# Substitutions in a nanobody against an Arm DNA-binding domain

The target was an Arm DNA-binding domain-containing protein from Gammaproteobacteria: MQKSFRFTNSSIKALPANTDTKSTELEVSDTEVIGLKCLSGRTGNKRFLLRYTFHGTKKSISIGRFPEIDVGTARQIARRHKEAIALGNDPKAERDNYRAMPTLSEFFHLTYVPFIKRHKKS

The starting binder was a 118-residue nanobody (VHH): QWQLVESGGGLVQAGGSLRLSCTASGFTSRIWLNGWYRQTAGNEREWVAFIWSGGGISYADSVKGRFTISRDNAKNTVYLQMNSLKPEDTAVYYCATLSRGRSYRLSWGQGTPVTVSS

Co-folded model of the target and the binder:
């Protein structure tokens, strides 16, 4: 099976489920956006990620699941990350900092509904 | 609970213009992009224009130079100014947000139809 090709929505939809017992996912690489990968699981579920190197360390950042995130969208996300890397910023570190902040919904739930349980520390 | 509400679609002659609006409510802290997708009859949805949380803008090649995306942060509203419209721009236009989490999650509005007659 060819593991490096120009991604299309059709070619990603047609990726087989991973049947290899030695790995959890089949990985293929886009030739248009270097570092963009698609991973196919045992059930044929497909997801995109970007593999990159930052200051000598190999890293990856998840992009999203196909078909909710299609090839065109995955490429734009990957390109945006590569722009950040070129400017000296680590997109994984930035996303991890963003995850530490509650959503508006989480903030409301933490503050309003269980207020007595959460009202402490001052 | 957040919502995306589109407006501004309709029927327009080729060469004309429309401005689409999308108002988001209920969140601000985890959104990495706001943007527009479109879906023509019998085809998959395709991205059109994104505005990233840092202010950067991306356009699909088919709309560059004709469409302009903008955001009014005070109103939590994203606009798509569509100029020099062509019959092939006929589609249902969806406002979308891409949230940051364990992976990126795309959320959609209900869509606003645009018809460009020749």

The site centred on a helical stretch of the target, from Gly72 to His81. Binder Trp32 (CDR1), Tyr37 and Trp47 (framework), Phe50 and Trp52 (CDR2), and Leu98 and Tyr104 (CDR3) lay against it, while CDR3 also reached target Ile69, Glu94 and Arg95. Numbering is sequential along each chain and follows no antibody scheme.

All structures and changes in binding were computed, and none was confirmed by measurement. Each trial was made from and compared with the reference, the best design up to that point.

## 1. Ser103Trp/Leu106His

Against the target, the Ser103Trp/Leu106His variant was predicted to perform worse than the reference. In CDR3, Ser103 had grazed target Ser62 and Ile63, and binder Leu106 had rested against target Ile69. The variant could not be placed reliably, so its contacts and the share of each substitution remained unknown.

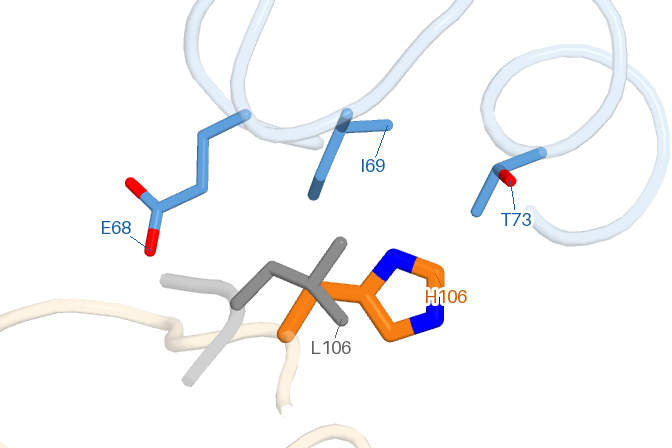
Leu106His near target Glu68, Ile69 and Thr73, with the old side chain gray, the new one orange and target residues blue. Each close-up shows one of several predicted models, with close polar atoms joined by dashes; the discussion ignores those that don't recur across predictions.

## 2. Gly54Asp

The Gly54Asp variant bound the target far better in the prediction and became the reference. Gly54, in CDR2, had made no lasting contact, whereas the aspartate formed a salt bridge with target Arg80. Pairing this positive charge, already flanked by binder tryptophans, probably drove the gain. A close approach of like charges, binder Arg102 and target Arg99, also disappeared.

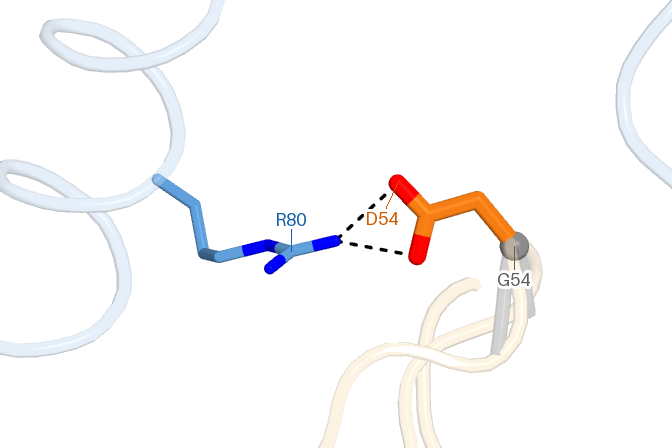
Gly54Asp and target Arg80, with the old binder laid onto the new pose.

## 3. Leu106Val

The modelled interaction of the Leu106Val variant kept roughly the strength of the reference, which was retained. The shorter CDR3 side chain lost target Ile69 but preserved its backbone hydrogen bond to target Glu68, a bond that needs no particular side chain. Binder Arg100 and Tyr104 lost hydrogen bonds without evident cost.

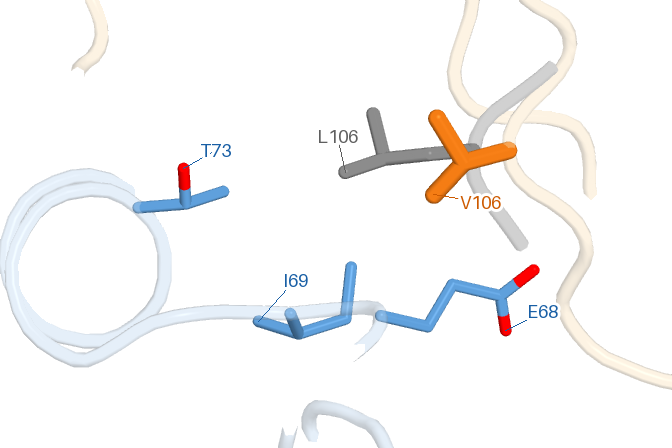
Leu106Val near target Glu68, Ile69 and Thr73.

## 4. Arg100Phe

The Arg100Phe variant was computed to perform on par with the reference and was not kept. In CDR3, phenylalanine lay against target Arg95 and Met101 as arginine had, but could not hydrogen-bond to the backbone of target Pro91. Packing may have mattered more than charge here.

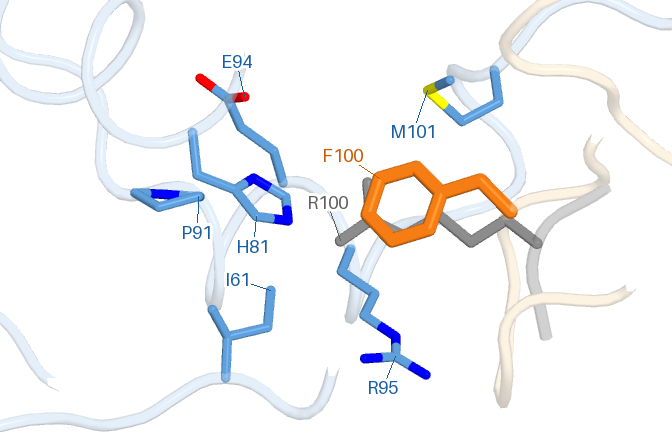
Arg100Phe among target Ile61, His81, Pro91, Glu94, Arg95 and Met101.

## 5. Leu33Phe

The Leu33Phe variant was predicted to bind better and was carried forward. This CDR1 position only brushed the target, at Phe107 before and Thr73 afterwards. Elsewhere, binder Arg71 gained contact with target Phe107, while binder Arg100 and Tyr104 lost hydrogen bonds. These contacts did not clearly explain the gain, which may have been indirect.

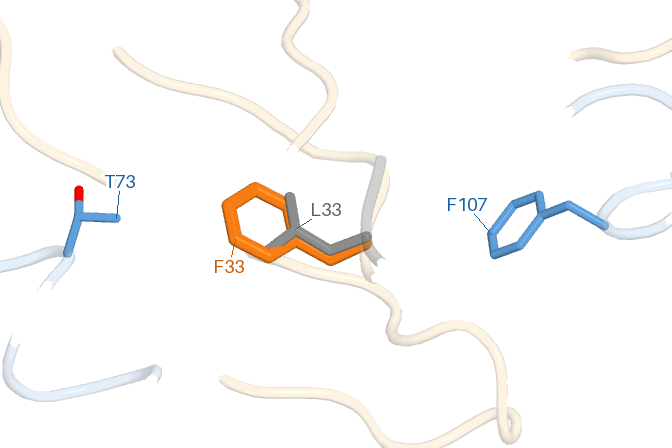
Leu33Phe with target Thr73 and Phe107.

## 6. Arg30Phe/Trp52Asp

The Arg30Phe/Trp52Asp interaction lost a great deal of predicted strength against the reference. Binder Arg30 had hydrogen-bonded to the backbone of target Met101 and paired with target Glu106, while binder Trp52 had covered target Gln76 and Arg80. No dependable pose emerged for the variant. Losing the salt bridge, the broad aromatic surface or both could have been responsible.

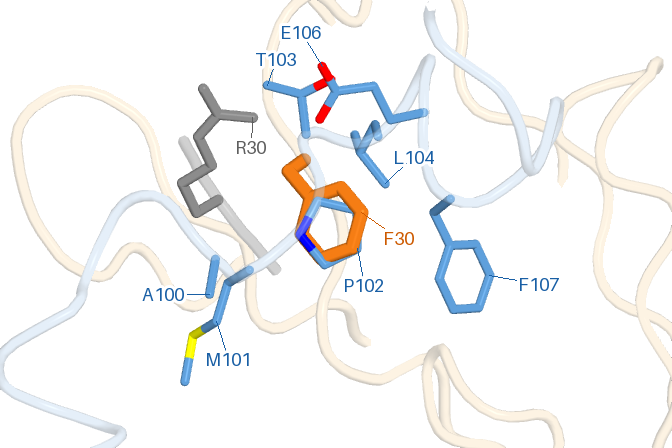
Arg30Phe laid onto the earlier pose, near target Met101, Pro102 and Glu106.

## 7. Ser53Thr

The Ser53Thr variant performed about as well as the reference in the model and was set aside. In CDR2, serine had touched target Pro102 and Phe107, and the branched threonine kept only the proline. Hydrogen bonds returned from binder Tyr104 to target His81 and from the binder's Leu106 backbone to target Glu68, perhaps compensating.

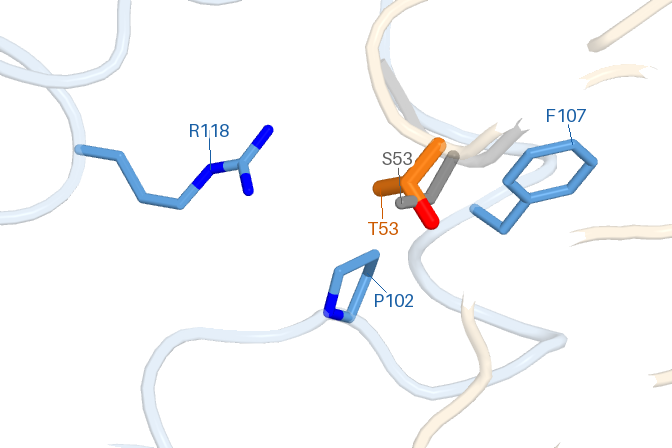
Ser53Thr with target Pro102, Phe107 and Arg118.

## 8. Ser29His/Gly101Leu

The Ser29His/Gly101Leu variant was computed to bind better, and both substitutions entered the reference. In CDR3, Gly101 had scarcely reached target Tyr98, whereas leucine packed against it. Position 29 in CDR1 stayed peripheral, and binder Leu106 regained its backbone hydrogen bond to target Glu68. The added nonpolar contact was a plausible cause, although neither substitution was tested alone.

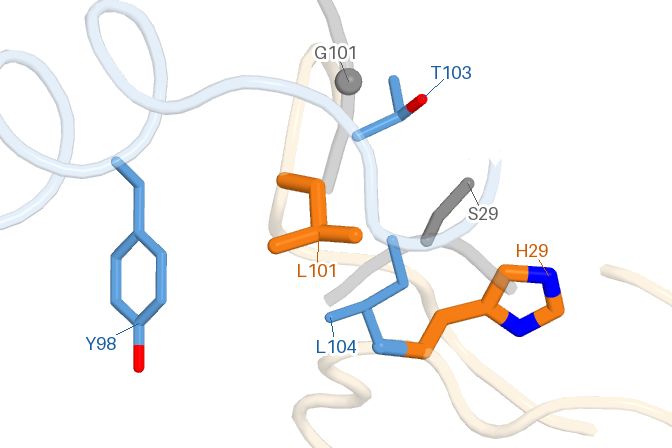
Ser29His/Gly101Leu with target Tyr98, Thr103 and Leu104, the old binder laid onto the new pose.

## 9. Arg30Ser

The modelled interaction of the Arg30Ser variant lost strength against the reference. The long CDR1 arginine had spanned target Tyr98 and Met101, while serine reached only the tyrosine. The pose shifted, and binder Phe27 left target Leu104, suggesting that arginine's reach helped seat the loop.

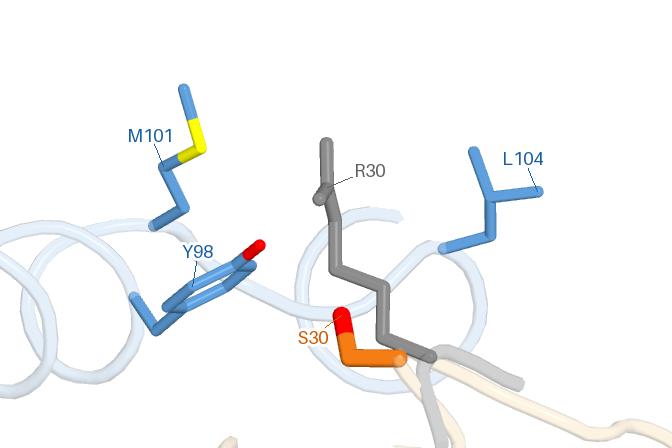
Arg30Ser with target Tyr98, Met101 and Leu104.

## 10. Asn34Ile

Against the target, the Asn34Ile variant was predicted to perform on par with the reference, which stood. Asn34 in CDR1 had lacked a stable contact, and isoleucine met target Phe107. Binder Glu44 meanwhile traded its hydrogen bond to target Asn9 for contact with target Phe66. An extra hydrophobic contact thus did not guarantee improvement.

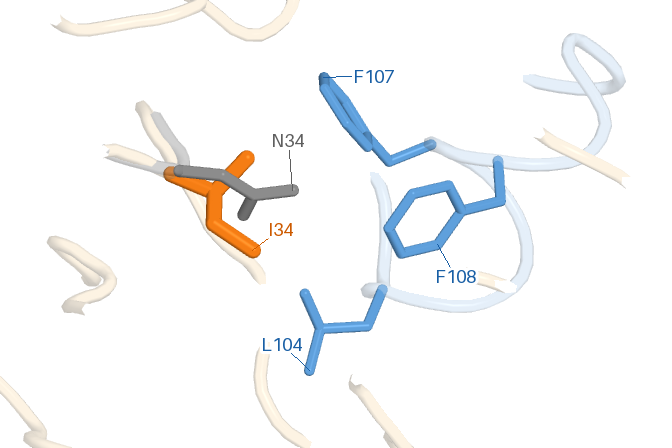
Asn34Ile with target Leu104, Phe107 and Phe108, the old binder laid onto the new pose.

## 11. Trp32Tyr/Phe33Gln

The Trp32Tyr/Phe33Gln variant bound far worse in the prediction. In CDR1, Trp32 had lain across target Ile77, Arg80 and His81, while binder Phe33 had held no steady contact in this reference. The variant's placement was too uncertain to interpret. Smaller, more polar side chains might have disturbed helix packing or the loop's own shape.

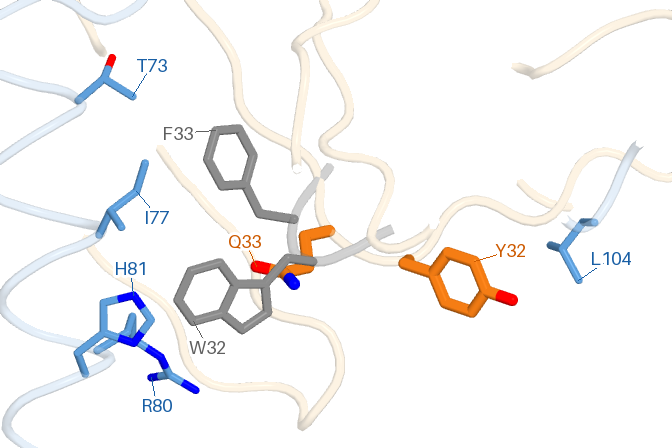
Trp32Tyr/Phe33Gln laid onto the earlier pose, near target Thr73, Ile77, Arg80 and His81.

## 12. Thr28Phe/His29Leu

The computed interaction of the Thr28Phe/His29Leu variant was weaker than that of the reference. In CDR1, position 28 engaged the target in neither form, while position 29 went from skimming target Leu104 to packing against target Glu106 and Leu110. The pose moved, separating binder Phe27, Arg30 and Glu44 from target Leu104, Met101 and Asn9, respectively. The replacement contacts apparently did not repay those losses.

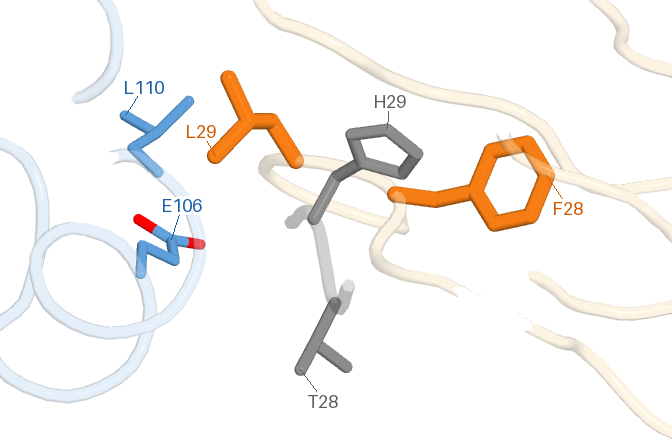
Thr28Phe/His29Leu with target Glu106 and Leu110, the old binder laid onto the new pose.

## 13. Phe27Lys/Phe50Pro

The Phe27Lys/Phe50Pro variant was predicted to perform far worse than the reference. Binder Phe27 (CDR1) and Phe50 (CDR2) had contacted target Leu104 and Gln76, respectively. In the variant's different pose, lysine found no steady partner and proline met target Pro67. Both aromatic contacts were gone, and proline, lacking a backbone NH, may also have distorted its strand.

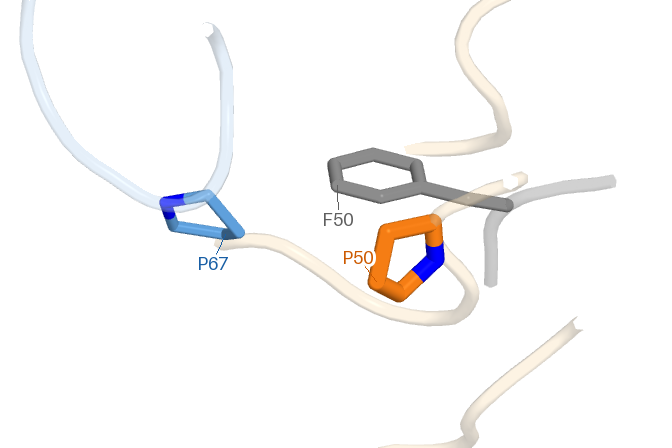
Phe50Pro and target Pro67, with the old binder laid onto the new pose.

## 14. His29Gln/Trp32Met

The His29Gln/Trp32Met variant was expected to bind about equally and was not adopted. Binder Met32 kept target Ile77 but lost target Arg80 and His81. Binder Gln29 replaced a glancing contact with a backbone-to-backbone hydrogen bond to target Leu104. The two CDR1 changes may have cancelled, or a flexible hydrophobic side chain may have sufficed in place of tryptophan.

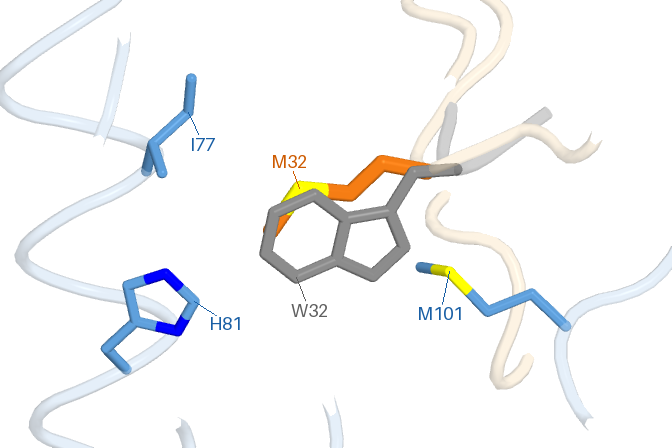
Trp32Met with target Ile77, His81 and Met101, the old binder laid onto the new pose.

## 15. Phe27Asn

The Phe27Asn interaction lost predicted strength against the reference. The CDR1 phenylalanine had leaned on target Leu104, whereas the small, polar asparagine made no lasting contact. The pose shifted, with binder Phe50 gaining target Thr73 and binder Glu44 losing target Asn9. The target's leucine seemed to favor a nonpolar partner.

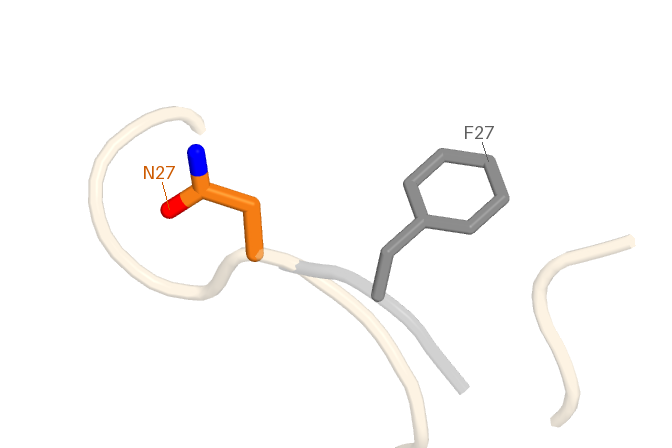
Phe27Asn, with the old binder laid onto the new pose and no target residue close enough to draw.

## 16. Phe27Trp/Arg100His

The Phe27Trp/Arg100His variant performed worse than the reference in the model. The bulkier CDR1 tryptophan gave up target Leu104 and only grazed target Ser105. Binder position 100 stayed in marginal contact with target Arg95 and Tyr98 but no longer brushed target Glu94. A poorer fit of the larger ring was plausible, though its effect was not isolated.

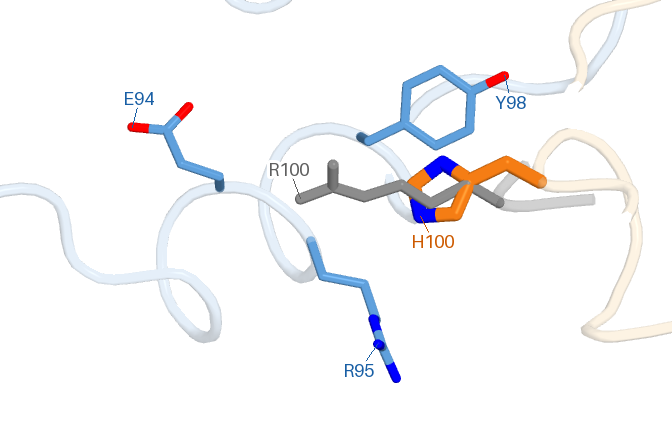
Arg100His with target Glu94, Arg95 and Tyr98.

## The best design and what the target favored

The best design came from trial 8, carried Ser29His/Leu33Phe/Gly54Asp/Gly101Leu, and was predicted to bind far better than the start: QWQLVESGGGLVQAGGSLRLSCTASGFTHRIWFNGWYRQTAGNEREWVAFIWSDGGISYADSVKGRFTISRDNAKNTVYLQMNSLKPEDTAVYYCATLSRLRSYRLSWGQGTPVTVSS

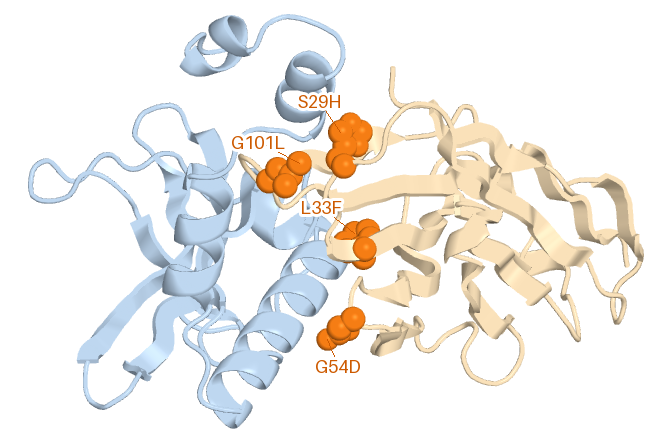
The whole final complex, with the target pale blue, the binder pale orange and side chains that differ from the start as orange spheres.

In this interface, modelled with moderate confidence, binder Trp32, Trp47, Phe50, Trp52 and Leu98 covered the target's central helix. Binder Tyr37, Glu44, Tyr104 and the Leu106 backbone hydrogen-bonded to target Thr73, Asn9, His81 and Glu68, respectively.

The predictions favored keeping that largely aromatic surface and, above all, placing aspartate at binder position 54 opposite target Arg80. In CDR1, they favored phenylalanine at 27 against target Leu104, a long arginine at 30 and phenylalanine at 33. Binder Leu101 against target Tyr98 was favored together with binder His29. The single substitutions at binder positions 34, 53, 100 and 106 made little difference.

The predictions argued against small polar residues at binder positions 27 and 30, and against new hydrophobic contacts that came at the expense of the established pose. The largest predicted losses all came from paired substitutions that replaced a binder aromatic residue with a charged or polar one.